Scientist: The target is 2-iminobutanoate/2-iminopropanoate deaminase from Dyadobacter.

Its sequence is: MSTIEKAAAPAVPISKALVSNGFLFISGQIGSAGGQLVTSSFEDEVKQVFTNIETILVEHGLTFSHIVSVTVYLTDMRYFDQLNEVYQTYFTDRFPTRTCIAVAGLPKQARVELTTMASLELK

The starting minibinder is: SEREERIERLLEEAEREYREADPERKRRYLERYRDVFRQLVEESPPPEDFGDAVQEAAEAAESGEPPEDLSDEQVDSLFSLYLKALRRRLRARQ

The predicted pose of the binder on its target:
């Protein structure tokens, strides 16, 4: 007997964020809003990445000052200075640790992705 | 809970920083909290009858003019609206 299984589109197979051992681990964020990548400018794309991260942070009552580690993925290191110009505006007292590398590609043809980790124990 | 306490401190700090900011920074704060609110609602729409502030904020976020085109009074009004909506939205998810 053959049954037509209804196919549900699976959610992305990742957690948006998880709390463990006093840290909030935030999945990599690209500059998508409403399922659409922001492509108007690289600056706007980076700003959308930070909006996505902030949305997750506020759900846990955290701010950018709680971020302790950042990994930046760029598709071209020529974006490095533009990234820093936007990036620096989100941190006031001190910067988190950071690694920045160039990669062959990112989801949805994104030019930038950030993975971050925050401490629930700061402040 | 600790999450609730952190959220309340976050919102109180946002209000304090806003009050101390000059007009240009106030507009950046408005844009920032509008964008966060819009993202939260898009990802998890609240129930239709959740609250007038949340509905009003959602409508404002969809149609909002650039903050540079708003009067100082309009910026203050909208910032207050977005923070009220955020407080309601974030506390309901505990």
């Amino acid at each position: 007997m053959s049954t037509i299984e209804k196919a549900a589109a699976p959610a992305v197979p990742i957690s948006k964020a998880l709390v463990s051992n006093g840290f909030l681990f935030i999945s990599g964020q690209i500059g998508s809003a409403g399922g659409q990548l922001v492509t108007s400018s690289f600056e706007d794309e980076v700003k959308q990445v930070f909006t996505n991260i902030e949305t997750i942070l506020v759900e846990h009552g955290l701010t950018f000052s709680h971020i302790v580690s950042v990994t930046v993925y760029l598709t071209d290191m020529r974006y490095f200075d533009q990234l820093n110009e936007v990036y620096q505006t989100y941190f006031t007292d001190r910067f988190p640790t950071r690694t920045c590398i160039a990669v062959a590609g990112l989801p949805k043809q994104a030019r930038v992705e950030l993975t971050t980790m925050a401490s629930l124990e700061l402040k | 809970s600790e999450r609730e306490e952190r959220i309340e401190r976050l919102l109180e700090e946002a209000e304090r920083e806003y009050r101390e900011a000059d007009p240009e920074r106030k507009r950046r704060y408005l844009e920032r909290y509008r964008d966060v609110f819009r993202q939260l609602v898009e990802e998890s729409p609240p129930p239709e009858d959740f609250g007038d502030a949340v509905q009003e904020a959602a409508e404002a976020a969809e149609s909002g003019e650039p903050p540079e085109d708003l009067s100082d009074e309009q910026v203050d009004s909208l910032f207050s609206l977005y923070l009220k909506a955020l407080r309601r939205r974030l506390r309901a998810r505990q």

Colleague: All structures and binding changes here are computed predictions, not laboratory measurements.

Scientist: The first step is Leu40→Phe in the binder's second helix, where leucine rests against target Thr55 and Glu59. Would you predict a stronger or weaker binder?

Colleague: Weaker, in the prediction, so the parent sequence, our best so far, stays. Phenylalanine keeps those partners and adds target Val58. The contacts don't explain the loss, though the rigid ring may fit less comfortably.

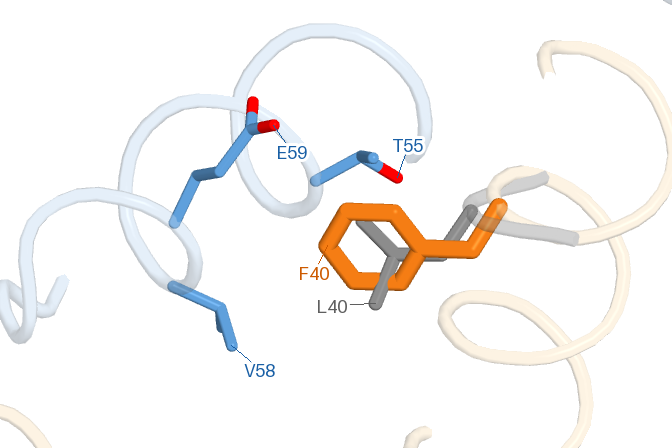
Leu40→Phe beside target Thr55, Val58 and Glu59, with the old side chain gray, the new one orange and target residues blue. Throughout, dashed lines are the polar contacts of just the one model drawn; the discussion ignores those that don't recur across predictions.

Scientist: Next is Arg32→Tyr/Glu42→Lys, also in helix 2. Arg32 lies against target Glu54 in a salt bridge, and Glu42 hydrogen-bonds to the backbone of target Gly34. Does this give better predicted affinity than the parent sequence has?

Colleague: No, far poorer predicted affinity, and the binder cannot be placed reliably. Losing the salt bridge or reversing the charge at 42 could contribute, but the mutations aren't separable here.

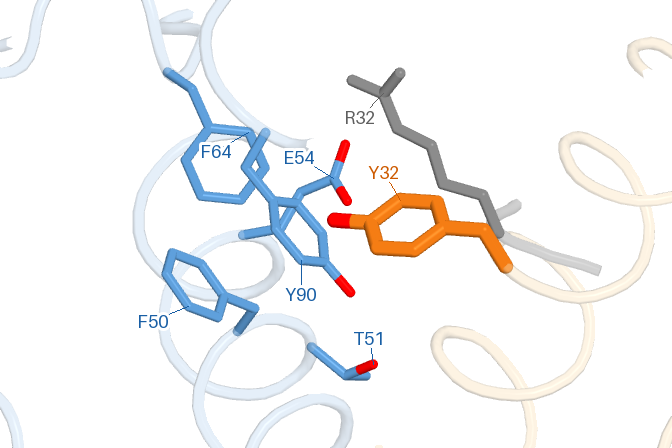
Arg32→Tyr overlaid on the parent's pose, with target Phe50, Thr51, Glu54, Phe64 and Tyr90.

Scientist: Binder Tyr33, in helix 2, only grazes target Glu54. Is the Tyr33→Glu variant predicted to be worse at binding?

Colleague: Yes, far worse, with no dependable modelled complex. A carboxylate may repel target Glu54, or the aromatic ring may be needed to support the binder's own fold.

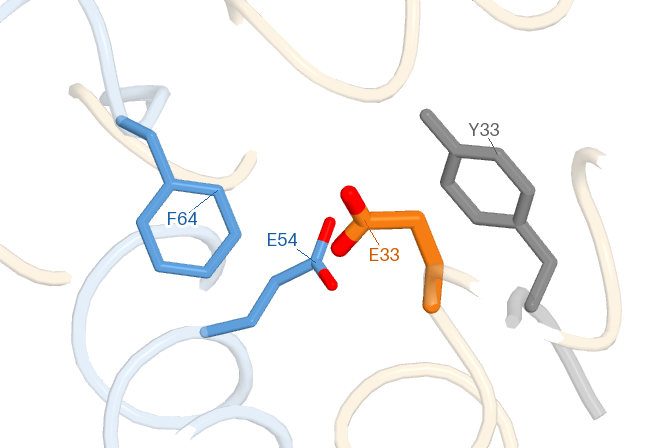
Tyr33→Glu superimposed on the parent's pose, with target Glu54 and Phe64.

Scientist: Arg32→Gln alone removes the binder's charged partner for target Glu54. Is predicted binding diminished?

Colleague: No, it is predicted to be about the same, and the parent keeps arginine. Glutamine only brushes target Glu54, so the salt bridge seems dispensable. Its loss alone is unlikely to explain the Arg32→Tyr/Glu42→Lys result.

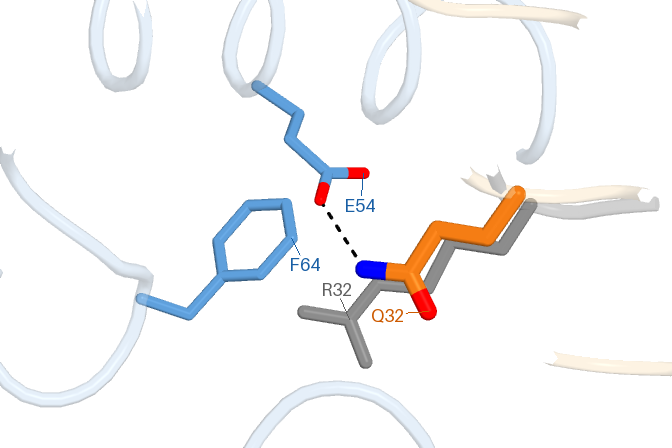
Arg32→Gln with target Glu54 and Phe64.

Scientist: Consider Leu10→Met/Pro67→Val. Leu10, in helix 1, nestles against target Val58, Gly61, Leu62 and Thr63, while Pro67 sits in a binder loop without steady target contact. Would you expect stronger or weaker binding?

Colleague: Much weaker, as modelled, and no trustworthy arrangement emerges. Proline restricts the backbone, so replacing it might loosen the fold, but this step cannot assign blame to either mutation.

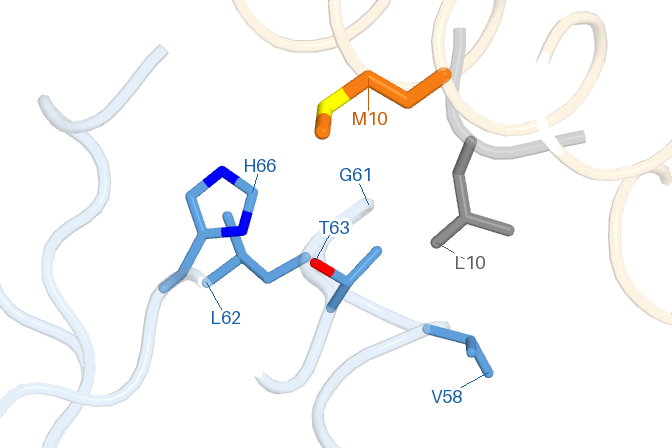
Leu10→Met overlaid on the parent's pose, with target Val58, Gly61, Leu62, Thr63 and His66.

Scientist: Binder Arg6, in helix 1, hydrogen-bonds to the backbone of target His60 and touches target Gly61. Binder Gln39, in helix 2, hydrogen-bonds to target Asn52 and touches target Thr55. Does Arg6→Gln/Gln39→Glu improve predicted affinity?

Colleague: No, predicted affinity is far poorer, and the placement becomes uncertain. Glutamine may lack arginine's reach, while glutamate loses an amide hydrogen-bond donor and adds negative charge near an acidic target helix. Either could matter.

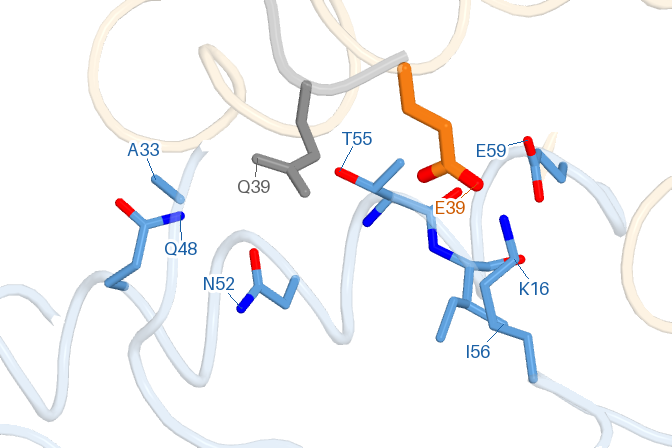
Gln39→Glu superimposed on the parent's pose, with target Lys16, Ala33, Gln48, Asn52, Thr55, Ile56 and Glu59.

Scientist: Arg9→Tyr/Glu42→Gly changes a helix 1 residue with no lasting target contact and the residue bonded to target Gly34. Is this variant expected to bind worse?

Colleague: Yes, it is predicted to be worse. Neither new residue holds a target contact, and binder Glu43 loses its salt bridge to target Lys16. Glycine may loosen that stretch of helix, though the tyrosine could also contribute.

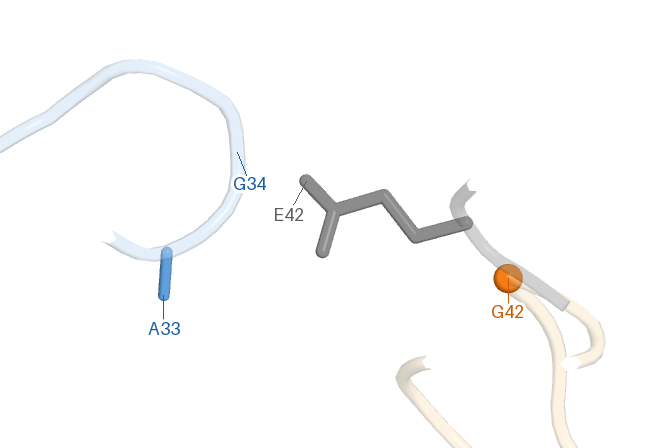
Glu42→Gly with target Ala33 and Gly34.

Scientist: Take Leu10→Met/Glu13→Arg in helix 1. Leu10 covers target Val58, Gly61, Leu62 and Thr63, and Glu13 has no regular target partner. Is modelled binding diminished?

Colleague: No, modelled binding is enhanced, and this becomes the parent sequence. Arg13 forms a salt bridge with target Asp93 and a hydrogen bond with target Ser65. Met10 keeps leucine's partners except target Leu62. Binder Arg32 gains target Phe64, while binder Gln39 leaves target Thr55.

Swapping a negative charge for a positive one near an aspartate plausibly helps, though neither mutation is isolated. Since methionine is acceptable here, suspicion for the earlier loss shifts toward Pro67→Val.

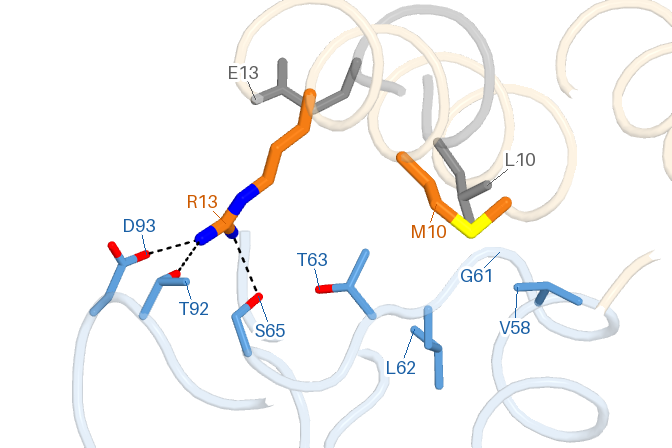
Leu10→Met/Glu13→Arg with target Val58, Gly61, Leu62, Thr63, Ser65, Thr92 and Asp93.

Scientist: Binder Asp52, in helix 3, makes no sustained target contact. With Asp52→Glu, would you predict a stronger or weaker binder?

Colleague: Neither; the prediction is comparable, and the parent stays. Glutamate doesn't engage the target either, so preserving the charge away from the interface probably changes little.

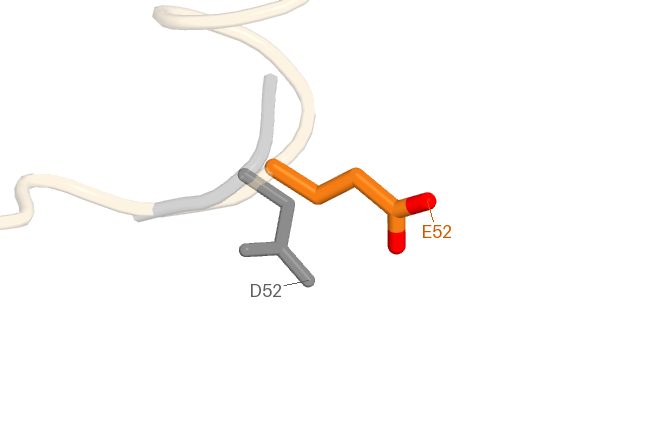
Asp52→Glu, with no target residue close enough to draw.

Scientist: Binder Arg9 has no steady target partner, and binder Leu90, in helix 4, leans on target Val58 and Glu59. Does Arg9→Asp/Leu90→Thr give better computed affinity?

Colleague: No, poorer computed affinity. Asp9 finds no partner, and Thr90 only skims target Val58, although binder Arg32 gains target Tyr90. A smaller, more polar residue at 90 probably sacrifices hydrophobic packing, but the charge reversal may matter too.

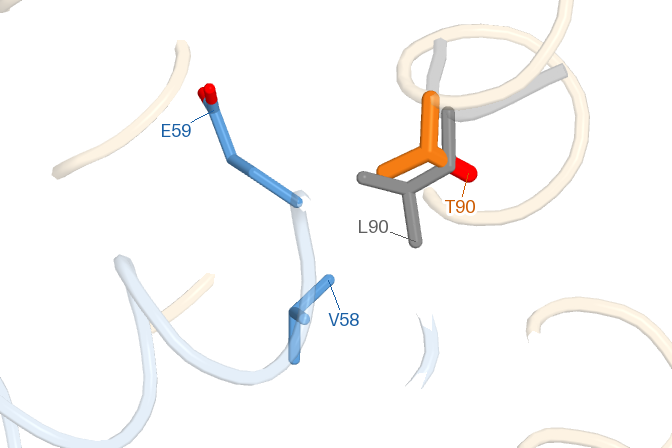
Leu90→Thr with target Val58 and Glu59.

Scientist: Binder Met10 sits against target Val58, Gly61 and Thr63, and binder Asp35, in helix 2, just reaches target Thr51. Is Met10→Tyr/Asp35→Thr predicted to bind worse than the parent sequence?

Colleague: Yes, far worse, with no reliable predicted binding position. Tyrosine may be too bulky against that target loop, and branched threonine tends to suit helices poorly. Their effects remain entangled.

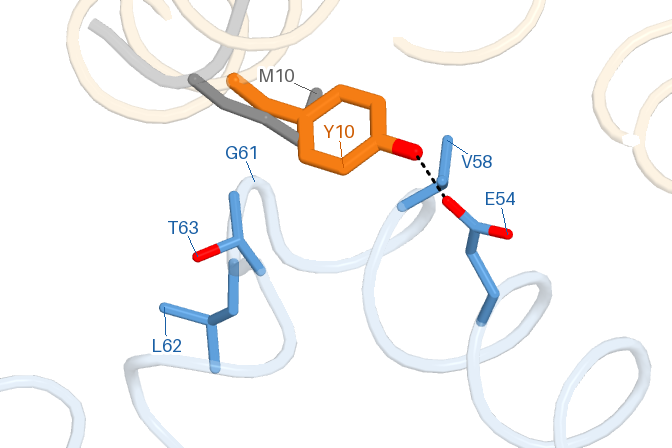
Met10→Tyr with target Glu54, Val58, Gly61, Leu62 and Thr63.

Scientist: Asp35→Asn alone neutralizes that residue at the edge of target Thr51. Is predicted binding diminished?

Colleague: No, predicted binding is about level, and the mutation isn't kept. Asparagine touches target Thr51 just as lightly, while binder Met10 gains target Leu62 and binder Arg32 gains target Tyr90. The charge at 35 seems unimportant.

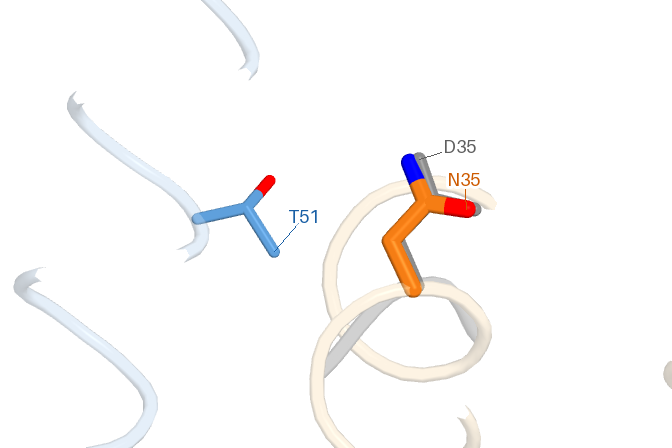
Asp35→Asn with target Thr51.

Scientist: Binder Arg3, in helix 1, hydrogen-bonds to the backbone of target Glu59. Would you expect Arg3→Gln to bind more strongly or more weakly?

Colleague: Neither; it is modelled as comparable, so arginine stays. Glutamine makes the same backbone bond, suggesting that a hydrogen-bond donor suffices without a positive charge.

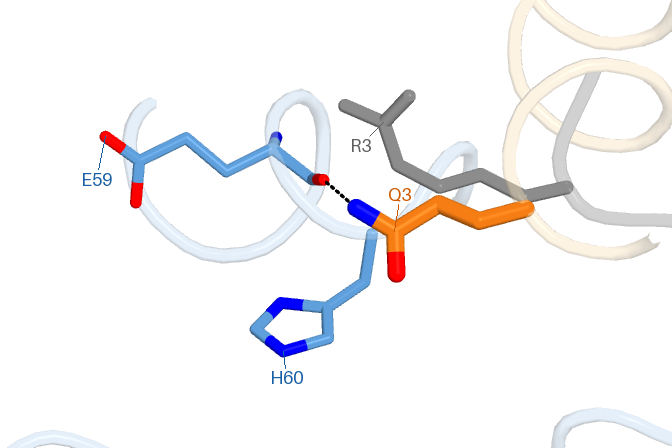
Arg3→Gln with target Glu59 and His60.

Scientist: Arg3→Met/Tyr33→Asp replaces that donor to target Glu59 and the tyrosine that brushes target Glu54. Does it give better predicted affinity?

Colleague: No, far poorer, and the predicted complex is unreliable. Methionine's side chain cannot donate the hydrogen bond. Still, the result echoes Tyr33→Glu, so exchanging the ring for an acid may be enough to explain it.

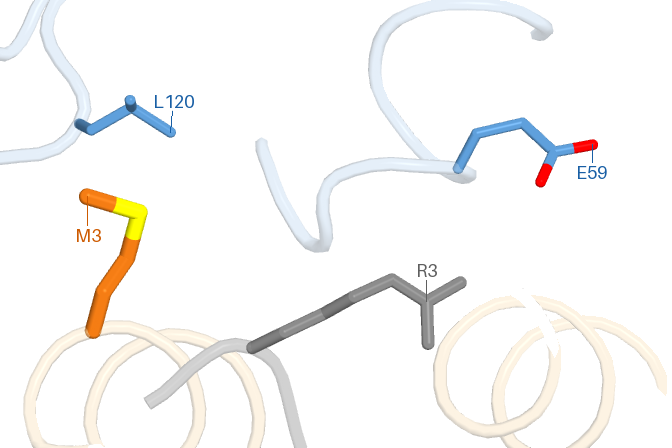
Arg3→Met overlaid on the parent's pose, with target Glu59 and Leu120.

Scientist: Binder Asp35 grazes target Thr51, and binder Leu90 rests on target Val58 and Glu59. Is the Asp35→Ala/Leu90→Trp variant expected to be worse at binding?

Colleague: Yes, it is predicted to be far worse. Ala35 keeps the glancing contact, but Trp90 has no steady hold on the target. Tryptophan may be too large for leucine's place, although an effect of alanine cannot be excluded.

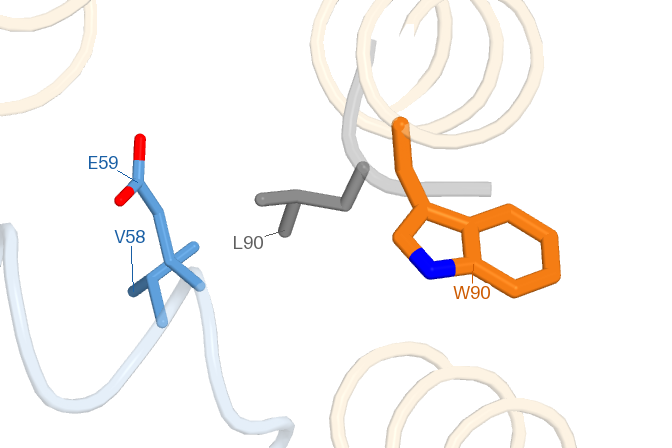
Leu90→Trp with target Val58 and Glu59.

Scientist: Binder Arg28, in helix 2, has no persistent target contact. Is modelled binding diminished in the Arg28→His variant?

Colleague: No, it is modelled as enhanced, and this becomes the parent sequence. His28 hydrogen-bonds to the backbone of target Thr89 and lies against target Thr89 and Tyr90. Binder Arg25 also bonds to that backbone, binder Arg32 gains target Tyr90, and binder Met10 gains target Leu62.

In exchange, binder Arg13 loses target Ser65, binder Arg93 loses a salt bridge to target Glu59, and binder Arg32 retains only its salt bridge with target Glu54. The compact polar ring seems to fit where the long arginine doesn't settle.

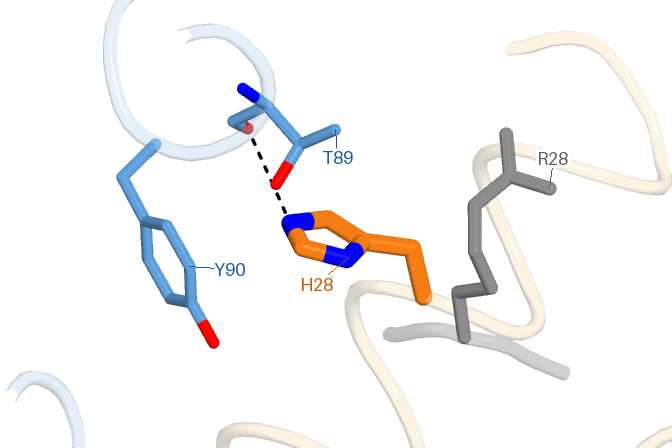
Arg28→His with target Thr89 and Tyr90.

Scientist: Arg13→Tyr/His28→Arg changes the partner of target Asp93 and the residue against target Thr89 and Tyr90. Would you predict a stronger or weaker binder?

Colleague: Much weaker in the prediction, with no convincing placement. Arg28 allows a bound arrangement in the previous parent, so the further damage points to Tyr13, perhaps because it cannot pair with the aspartate's charge.

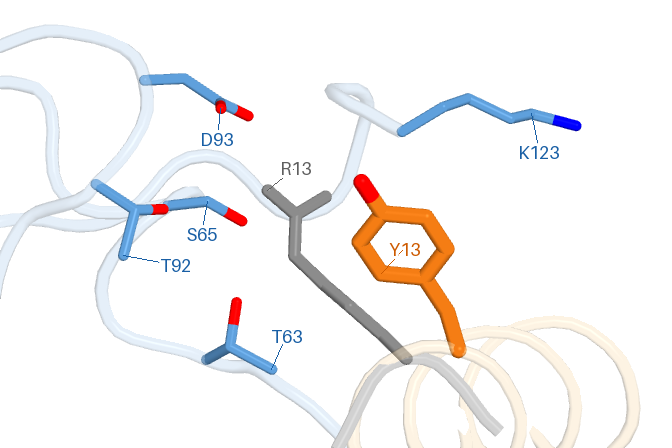
Arg13→Tyr superimposed on the parent's pose, with target Thr63, Ser65, Thr92, Asp93 and Lys123.

Scientist: Binder His28 meets target Thr89 and Tyr90, and binder Leu40 meets target Thr55 and Glu59. Does His28→Lys/Leu40→Met give better predicted affinity?

Colleague: No, poorer predicted affinity, so the parent stays. Lys28 finds no steady partner, and Met40 keeps only target Glu59. The contacts that binder Met10, Arg25 and Arg32 gain alongside histidine disappear, while binder Arg32 again lies against target Glu54 and binder Arg93 again pairs with target Glu59. This largely resembles undoing Arg28→His, though reduced packing at 40 may contribute.

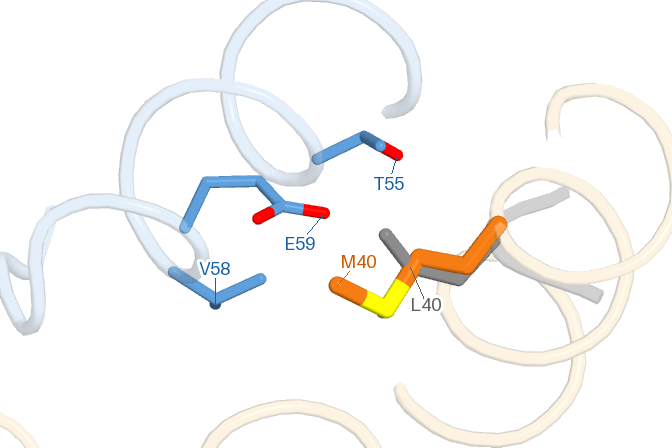
Leu40→Met with target Thr55, Val58 and Glu59.

Scientist: Which design is best overall?

Colleague: The one carrying Leu10→Met/Glu13→Arg/Arg28→His. It is predicted to bind far better than the start, with a confidently modelled interface.

Its sequence is: SEREERIERMLERAEREYREADPERKRHYLERYRDVFRQLVEESPPPEDFGDAVQEAAEAAESGEPPEDLSDEQVDSLFSLYLKALRRRLRARQ

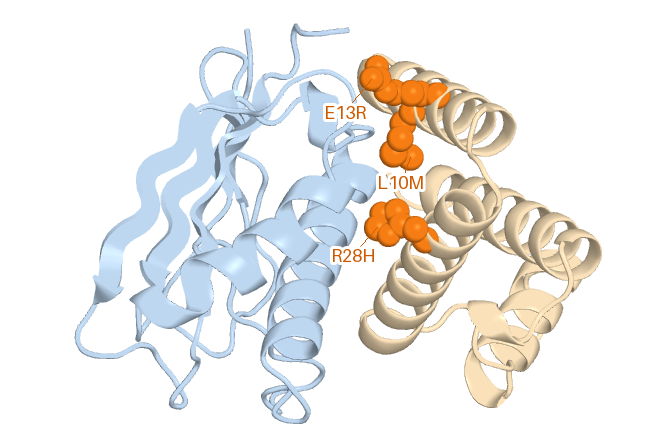
The final complex, with the target pale blue, the binder pale orange, and binder Met10, Arg13 and His28 as orange spheres.

Scientist: What does this target want from a binder?

Colleague: The predictions favor medium-sized hydrophobic side chains around target Val58, its helix and the following loop, supplied by binder Met10, Val36, Leu40 and Leu90. Beside these, they favor a positive residue at binder 13 facing target Asp93, and histidine at binder 28 against target Thr89 and Tyr90.

Binder Arg3, Arg6 and Arg25 hydrogen-bond to the target backbone, binder Gln39 bonds to target Gln48 and Asn52, and binder Arg32 and Glu43 pair with target Glu54 and Lys16, respectively. On the binder, glutamine is tolerated at 3 or 32, asparagine at 35 and glutamate at 52.

The predictions disfavor phenylalanine at binder 40, an acid replacing binder Tyr33, and tyrosine at binder 13. Less certainly, because the mutations come in pairs, they argue against large aromatics at binder 10, 32 or 90, threonine at 90, glutamine at 6, glutamate at 39, and replacing binder Glu42 or Pro67.